# Antibody contacts on the DNA mismatch repair protein Vsr

The antibody Fv covers a surface of Vsr, a DNA mismatch repair protein from Actinomycetes, formed by two helical stretches, a strand and nearby loops. Charged side chains lie among nonpolar ones across this face.

Target sequence: MQANRSRDTKPELALRRAVHARGLRYRVATRPLPALRRTADLVFPRQKVAVFLDGCFWHGCPEHHTKAARNSEYWKAKVRRNRERDVDTTERLTGEGWVVIRFWEHEDPLAAALIVERAVKDRNASR

Starting design: VH: QVQLVQSGSEVKKPGASVKVSCKASGYLFFYYATSWVRQAPGQGLEWMGWIDNIRKKTKYGNNLQGRVTVTTDTSTATAYMEVRSLTSDDTAVYYCARAVNVGFGILIDVWGQGTLVTVSS VL: DVVMTQSPLSLPVTLGQPASISCRSSQSLDDDDDRHALNWFQQRPGQSPRRLIYKMKTLNSGVPDRFSGSGSGTTFTLKISRVEAEDVGIYYCMQSVEDPLTFGQGTKVEIK

This is the structural model for those sequences.
């Protein structure tokens, strides 16, 4: 058995550290809506803020799409399926009053943490 | 109540520019994208572009030949769309719409009331 | 660009009867049951469009359940089970699979 971790990747840990360094308390890999079998990378339940970190390859990042050395039809189908799931999750959370923020794994985690902090503060001010 | 209220109708001469404003209320404006769509008289809907506040990124439709600029002012929760070098073919109702950014693209959900721009010599 | 083709372009209907609008895309918009790409908008006379359906069959909040969406692959359908006077207007499908976002030509629904 291989203890292979599809989460806790280097970009995920960098984002968590950057958000933690700003003094924010969050839950990791948690369902924002209990009835929806979808987890977000960071969740602020009281503020209703959900943060997703999307891998560039399988979620179809506009900047990092590559067609080299792969079955393009298999890759296209996988990216489309992930995009459909991303849309569904975002629309359902937004409909329940959550602020949903999605970052690509290539984005600067320090800049991303500032956006997350702003969202938490904006939700606290509107409470 | 999610609401988008647009500036009033405008009449312009060919070659002029127009800038339409779109004031958002009832939601945290910074966390949503704004899309722009136009409708020529008796015609269907044509997507013009969108702007994502978080990243200050824009995307435009192919048909407007670089004549369109979209911007936002997050301190006033207002989106703007400017069309330069107007021709009579630009006569249309221009709509702003709230959009949810899903990473790879956007989804339009709530529309403003529209702004009629008439271009005549 | 993904071309969206609606039929019919004009649809006279009788109050209380069902209505059906078809939309066809130039490329597939779905892989499975989780289809996000197909949206339907209603534009009543003199009004701005409003979203009726997203993700092919999910009703937007406040939309009555006489509206339904269905379809797969390249063919999609909006149905109104019993047409009411307030349903008069132009209906548009839109794809959001890829930029540029594209709309069908519109279907004008009128009471005959």
């Amino acid at each position: 058995m291989q203890a292979n971790r599809s989460r806790d990747t280097k970009p995920e840990l960098a984002l968590r550290r950057a958000v933690h360094a700003r003094g924010l308390r969050y839950r990791v890999a948690t369902r924002p809506l209990p009835a929806l079998r979808r987890t977000a990378d960071l969740v602020f339940p009281r503020q209703k803020v959900a943060v997703f970190l999307d891998g560039c390859f399988w979620h179809g990042c506009p900047e990092h799409h590559t067609k080299a050395a792969r079955n393009s039809e298999y890759w296209k189908a996988k990216v489309r399926r992930n995009r459909e799931r991303d849309v569904d999750t975002t629309e359902r959370l937004t409909g329940e009053g959550w602020v949903v923020i999605r970052f690509w794994e290539h984005e600067d985690p320090l800049a991303a943490a500032l956006i997350v902090e702003r969202a938490v503060k904006d939700r606290n001010a509107s409470r | 109540q999610v609401q988008l209220v647009q500036s009033g109708s405008e009449v312009k001469k060919p070659g002029a520019s127009v800038k339409v404003s779109c004031k958002a209320s009832g939601y945290l404006f910074f966390y949503y994208a704004t899309s722009w769509v136009r409708q020529a008289p008796g015609q269907g809907l044509e997507w013009m572009g969108w702007i994502d506040n978080i990243r200050k990124k824009t995307k435009y439709g192919n048909n407007l030949q670089g004549r369109v600029t979209v911007t936002t002012d997050t301190s006033t929760a207002t989106a703007y769309m400017e069309v330069r070098s107007l021709t009579s073919d630009d006569t249309a109702v221009y709509y702003c719409a709230r959009a949810v950014n899903v990473g790879f693209g956007i989804l339009i959900d709530v529309w403003g009331q529209g702004t009629l721009v008439t271009v005549s010599s | 660009d993904v071309v969206m083709t609606q039929s019919p372009l004009s649809l006279p209907v009788t109050l209380g009867q069902p209505a059906s609008i078809s939309c066809r895309s130039s490329q597939s918009l779905d892989d499975d049951d989780d289809r996000h790409a197909l949206n339907w908008f209603q534009q009543r006379p003199g009004q701005s469009p409003r979203r009726l359906i997203y993700k092919m069959k999910t009703l937007n909040s406040g939309v009555p359940d006489r509206f339904s969406g269905s379809g797969s692959g390249t063919t999609f359908t909006l149905k109104i089970s019993r047409v009411e006077a307030e349903d008069v207007g132009i209906y548009y499908c839109m794809q959001s699979v890829e930029d540029p976002l594209t709309f069908g030509q519109g279907t004008k629904v009128e009471i005959k």

All structures and effects on binding come from computation rather than experiment. Numbering is sequential along each chain; antibody residues are marked VH or VL, and unmarked residues belong to Vsr. Each round mutates the incumbent, the best design so far.

## VH CDR1 and the C-terminal helix

Round 1 introduces VH p.Leu28Tyr and VL p.Asp32Glu, and predicted affinity decreases. VH Leu28 rests against Asp122 and Arg123, whereas VL Asp32 has no stable partner. The variant cannot be placed reliably, so the cause is unresolved and the starting design stays.

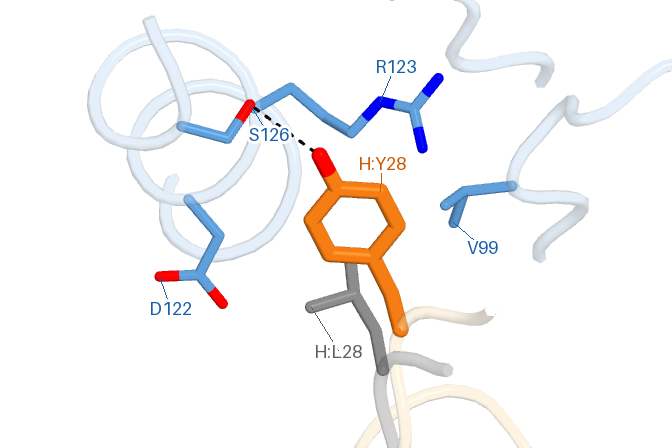
VH p.Leu28Tyr near Asp122 and Arg123, with the old side chain gray, the new one orange and target residues blue. In every panel, a dashed line is a polar contact in that particular model; the discussion ignores those that don't recur across predictions.

Round 2 combines VH p.Phe30Tyr with VH p.Tyr31Pro and is predicted to impair binding severely. VH Phe30 lies against Arg118, while VH Tyr31 covers Val99 and Ile101 and hydrogen-bonds to Asp122 and the Arg118 and Ala119 backbone. No dependable model results, but proline plausibly both vacates this patch and constrains the loop.

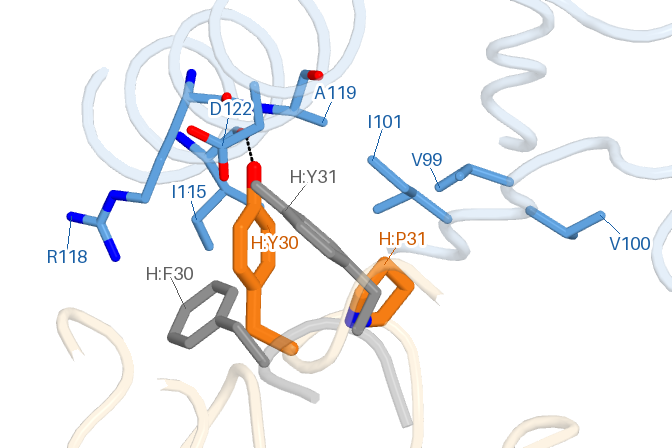
VH p.Tyr31Pro and VH p.Phe30Tyr beside Val99, Ile101, Arg118 and Asp122.

With VH p.Tyr31Phe and VH p.Asn53Leu in round 3, the modelled interface improves. VH Phe31 gives up the hydrogen bonds but keeps most of the packing and adds Ile115, suggesting that a nonpolar ring suffices here. VH position 53 makes no persistent contact before or after. Elsewhere, VL Asp33 and VL Asp34 gain salt bridges to Arg80 and Arg83, respectively. Both mutations are carried forward.

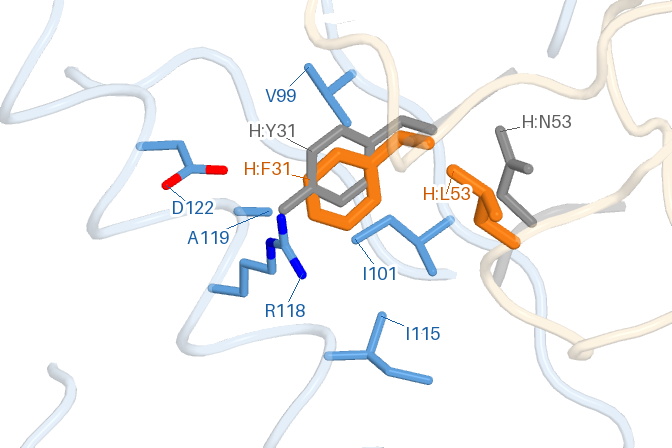
VH p.Tyr31Phe and VH p.Asn53Leu, shown with Val99, Ile101 and Ile115.

## VL CDR1, the central helix and the strand

Round 4, VH p.Gly105Leu with VL p.Asp33Glu, is expected to enhance affinity. VH Leu105 only grazes Val87, but VH Val102 and VH Phe104 now reach Asp86, and VH Leu107 meets Glu91, perhaps because the loop is better seated. VL Glu33 exchanges Lys76 and Arg80 for packing on Val79 and a hydrogen bond to His65. Although VH Arg55 loses its salt bridge to Glu107, this variant becomes the incumbent.

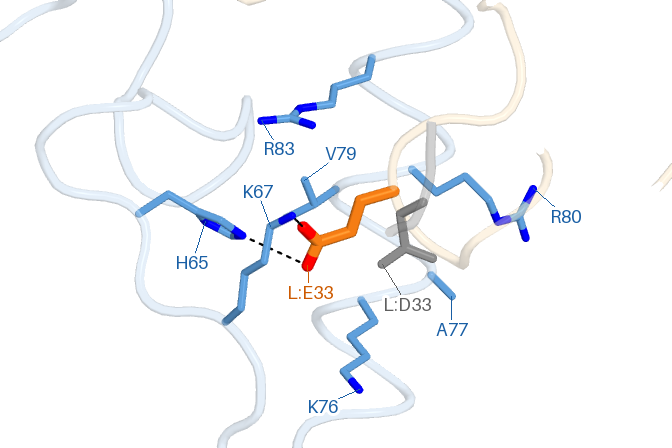
VL p.Asp33Glu among His65, Lys76, Val79 and Arg80.

Round 5 brings VH p.Ile54Tyr and VL p.Glu33Gly, and predicted affinity increases. Where VH Ile54 touches only Ile115, the larger tyrosine also spans Ile101 and Phe103 and hydrogen-bonds to the Arg102 backbone. VL Gly33 sheds the glutamate's contacts and merely brushes Arg80 and Arg83, while VL Arg35 gains a salt bridge to Glu84, possibly through added loop flexibility. Both mutations are kept, and either could supply the gain.

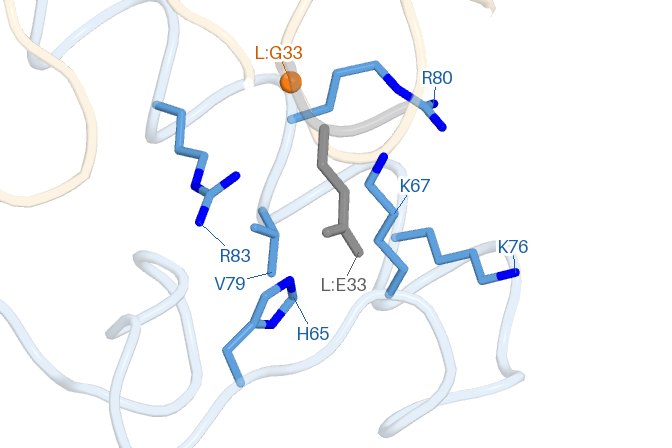
VL p.Glu33Gly near His65, Val79, Arg80 and Arg83.

In round 6, VH p.Tyr54Ile and VL p.His36Leu leave predicted affinity essentially unchanged. VH Ile54 again reaches only Ile115, and VL Leu36 keeps Arg83 while trading Val87 for Glu84. Some VH Phe104 packing and the VL Asp34 salt bridge also disappear. The contacts do not explain why these losses cost so little. The incumbent is retained.

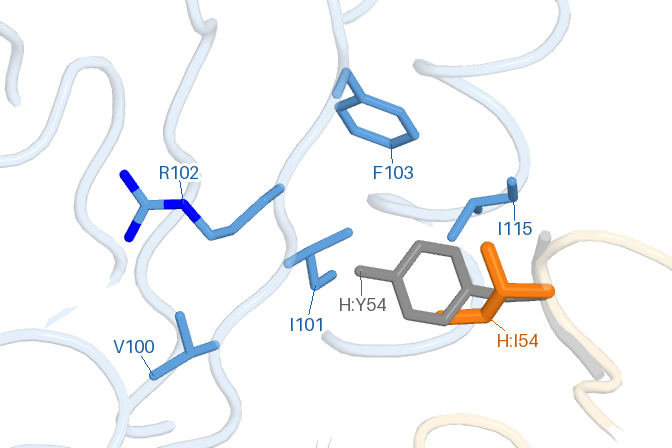
VH p.Tyr54Ile facing Ile101, Arg102, Phe103 and Ile115.

## The VH loops around Ile101 and Trp104

Round 7 pairs VH p.Phe31Gln with VH p.Phe104Met, and the variant is expected to be a much weaker binder. In the incumbent, VH Phe31 covers the nonpolar patch and VH Phe104 contacts Arg83, Asp86, Val87 and Trp104. Polar glutamine and flexible methionine may replace these broad rings poorly, although their placement is uncertain.

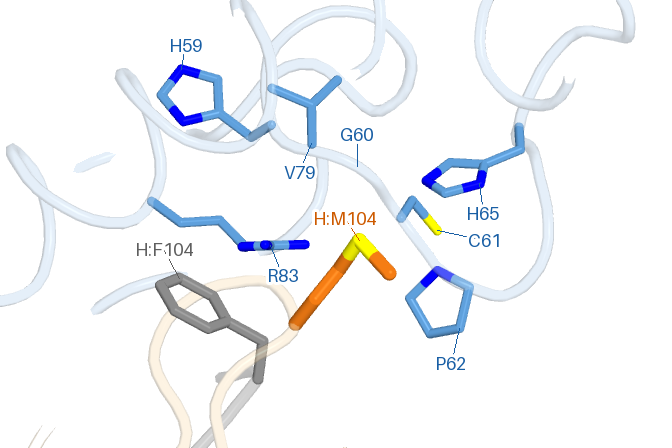
VH p.Phe104Met near His59, Pro62, His65 and Arg83.

After VH p.Phe31Ile and VH p.Tyr54Leu in round 8, the modelled interface deteriorates sharply. VH Ile31 retains only Val99 and Ile101, and VH Leu54 loses Phe103 and the backbone hydrogen bond. Hydrophobicity alone seems insufficient, as neither branched side chain covers as much of the patch as the ring it replaces.

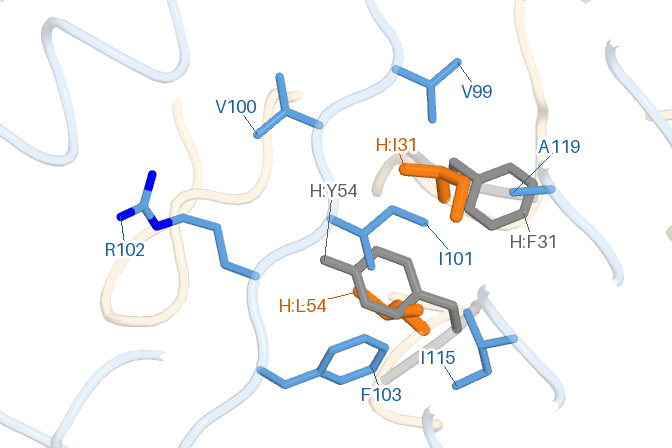
VH p.Phe31Ile and VH p.Tyr54Leu with Val99, Ile101, Phe103 and Ile115.

Round 9 tests VH p.Phe30Leu with VH p.Tyr54Phe, and predicted affinity decreases greatly. VH Leu30 still meets Arg118, and VH Phe54 preserves the ring packing without the hydrogen bond. VH Phe104 loses Asp86 and Trp104, while VH Arg55 regains Glu107. Since round 6 loses the same hydrogen bond and packing without net cost, suspicion falls on VH position 30.

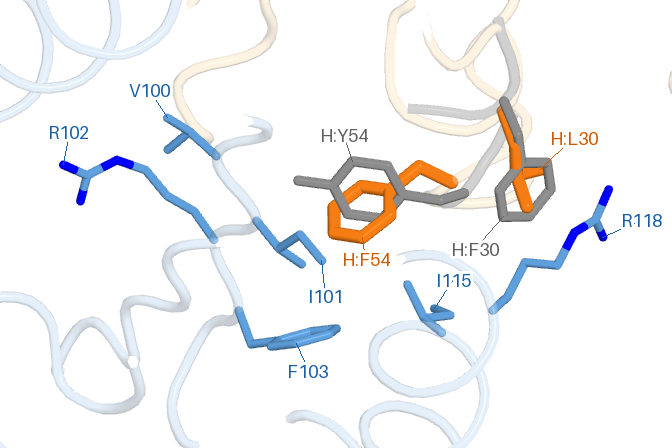
VH p.Tyr54Phe and VH p.Phe30Leu alongside Arg102, Phe103 and Arg118.

VH p.Phe30Gly and VH p.Gly103Phe, in round 10, are expected to reduce affinity substantially. The first removes the ring lying on Arg118. The second adds bulk where VH Gly103 skims Pro62 and Trp104 and may crowd the site, though there is no trustworthy pose to confirm this.

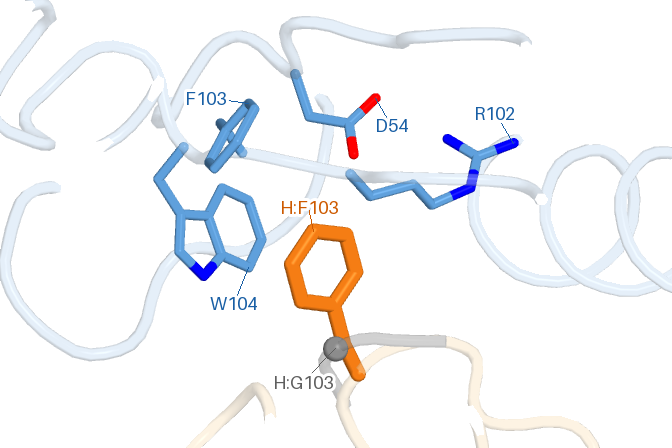
VH p.Gly103Phe near the target's Asp54, Arg102, Phe103 and Trp104.

## VL and the acidic side of the central helix

Round 11 applies VL p.Arg35Asn and VL p.Tyr54His and is predicted to impair binding. Neutral VL Asn35 loses the salt bridge to Glu84, while the framework residue VL His54 still touches Glu91. VL Asp34 also parts from Arg83, and VH Phe104 from Trp104. Reduced charge pairing is a plausible cause.

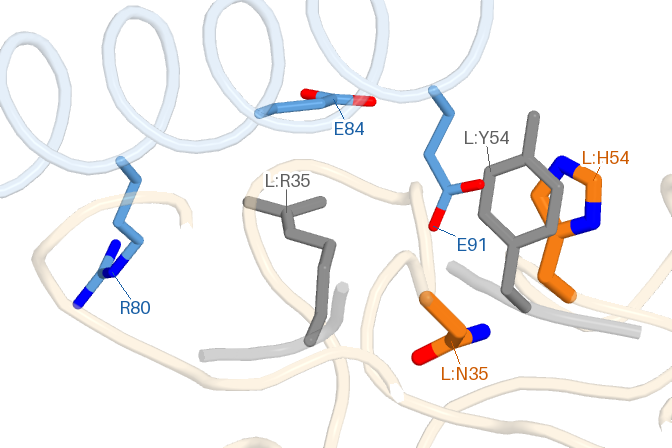
VL p.Tyr54His and VL p.Arg35Asn with Arg80, Glu84 and Glu91.

## The nonpolar patches at Ile101 and Val87

Round 12 introduces VH p.Phe30Leu and VH p.Phe31Leu, with a large decrease in predicted affinity. Leucine may lack the flat surface that the adjacent rings offer to Arg118 and the Ile101 patch. The new contacts cannot be assigned with confidence.

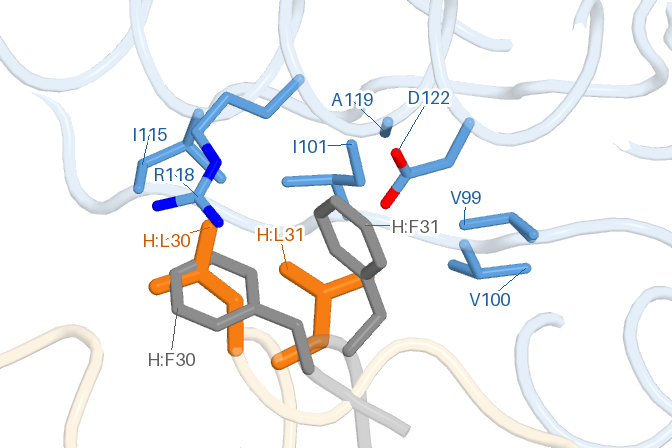
VH p.Phe31Leu and VH p.Phe30Leu beside Val99, Ile101, Ile115 and Arg118.

The round 13 variant, carrying VH p.Tyr54Val and VH p.Phe104Gly, is expected to be a weaker binder. VH Val54 reaches only Ile115, and VH Gly104 keeps none of the ring's contacts with the central helix or Trp104. Lost packing probably accounts for the decline.

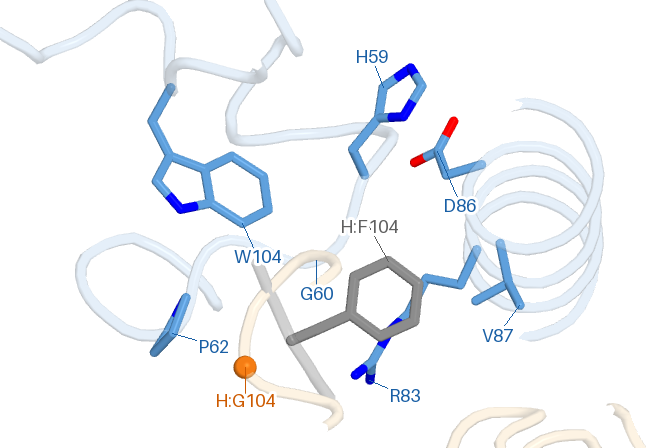
VH p.Phe104Gly opposite Arg83, Asp86, Val87 and Trp104.

In round 14, VH p.Val102Trp and VL p.Arg35Gly are predicted to impair binding greatly. Compact VH Val102 fits against Asp86, Val87 and Thr90, where tryptophan may be too large, and VL Gly35 has no charge to pair with Glu84. Neither explanation can be checked against a reliable structure.

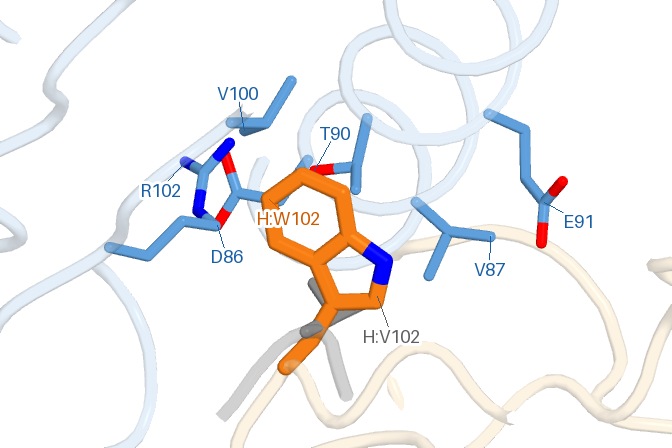
VH p.Val102Trp, overlaid on the incumbent's pose, near Asp86, Val87 and Thr90.

Round 15 combines VH p.Tyr54Val with VH p.Val102Gly, and the modelled interface deteriorates markedly. VH Val54 again loses the strand. VH Gly102 forms a backbone hydrogen bond with Val87 but gives up the valine's packing, and VH Phe104 and VL His36 also lose contacts. The valine may therefore help to seat its neighbours.

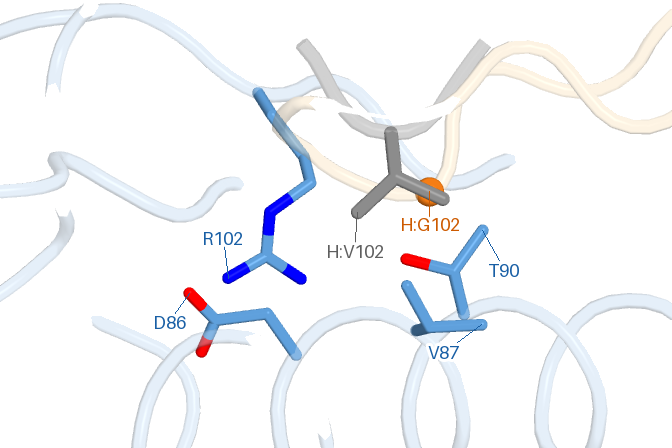
VH p.Val102Gly with Asp86, Val87, Thr90 and Arg102.

With VH p.Phe31Gln and VL p.Asp34Tyr in round 16, predicted affinity decreases steeply. The binding geometry is uncertain, but glutamine probably suits the nonpolar patch poorly, and tyrosine cannot reproduce the salt bridge from VL Asp34 to Arg83.

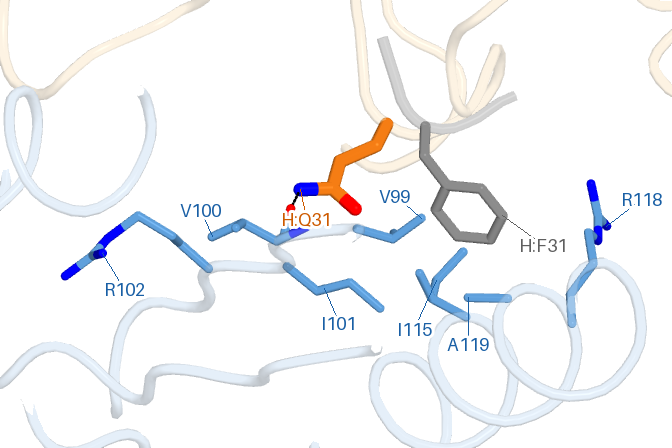
VH p.Phe31Gln among Val99, Ile101, Ile115 and Ala119.

Round 17, VH p.Phe30Gln with VH p.Phe104Glu, is expected to reduce affinity severely. The rings on Arg118 and the central helix are both removed, and the glutamate could be repelled by Asp86. This remains an inference because no convincing pose emerges.

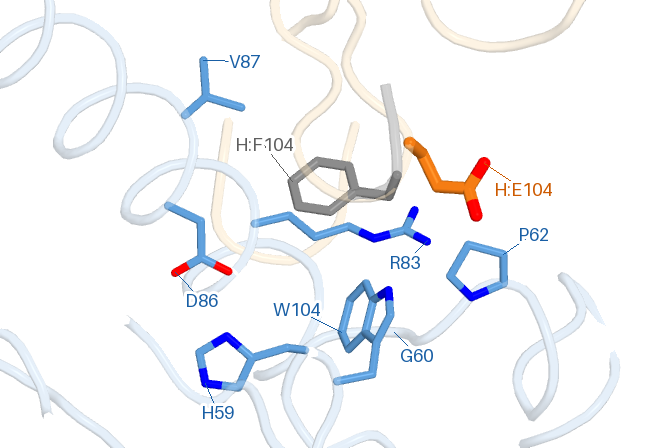
VH p.Phe104Glu, overlaid on the incumbent's pose, near Arg83, Asp86 and Trp104.

## The whole interface

The best design is the incumbent from round 5, which has a confidently modelled interface and is expected to be a much stronger binder than the start. Its net mutations are VH p.Tyr31Phe, VH p.Asn53Leu, VH p.Ile54Tyr, VH p.Gly105Leu and VL p.Asp33Gly.

Final design: VH: QVQLVQSGSEVKKPGASVKVSCKASGYLFFFYATSWVRQAPGQGLEWMGWIDLYRKKTKYGNNLQGRVTVTTDTSTATAYMEVRSLTSDDTAVYYCARAVNVGFLILIDVWGQGTLVTVSS VL: DVVMTQSPLSLPVTLGQPASISCRSSQSLDDDGDRHALNWFQQRPGQSPRRLIYKMKTLNSGVPDRFSGSGSGTTFTLKISRVEAEDVGIYYCMQSVEDPLTFGQGTKVEIK

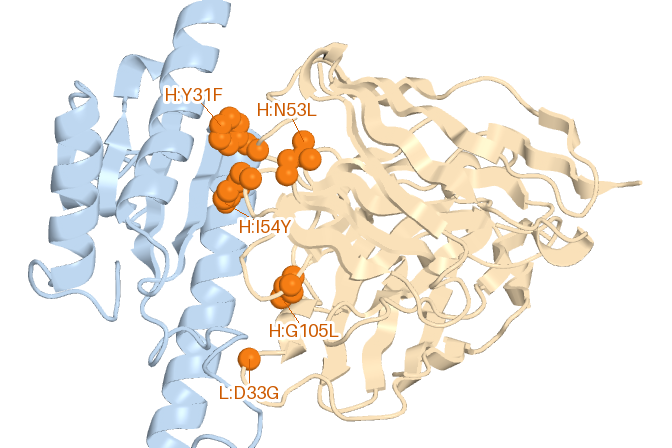
The final complex, with Vsr pale blue, the antibody pale orange and side chains that differ from the start as orange spheres.

Every round changes two residues, so individual preferences are inferred. The predictions favor phenylalanine at VH 30 against Arg118 and at VH 31 over Val99, Ile101 and Ile115. Tyrosine at VH 54 extends this cover along the strand, although isoleucine does about as well alongside VL Leu36. On the central helix, they favor a compact valine at VH 102 and an aromatic ring at VH 104, bordered by complementary charges: VL Asp34 with Arg83 and VL Arg35 with Glu84. The salt bridges from VL Lys55 to Asp88 and VL Arg51 to Glu91 persist but are untested.

The predictions disfavor pairs of mutations that replace VH Phe30, remove the ring at VH 31 or VH 104, reduce VH 102 to glycine, put bulky residues at VH 102 or VH 103, or neutralize VL Arg35.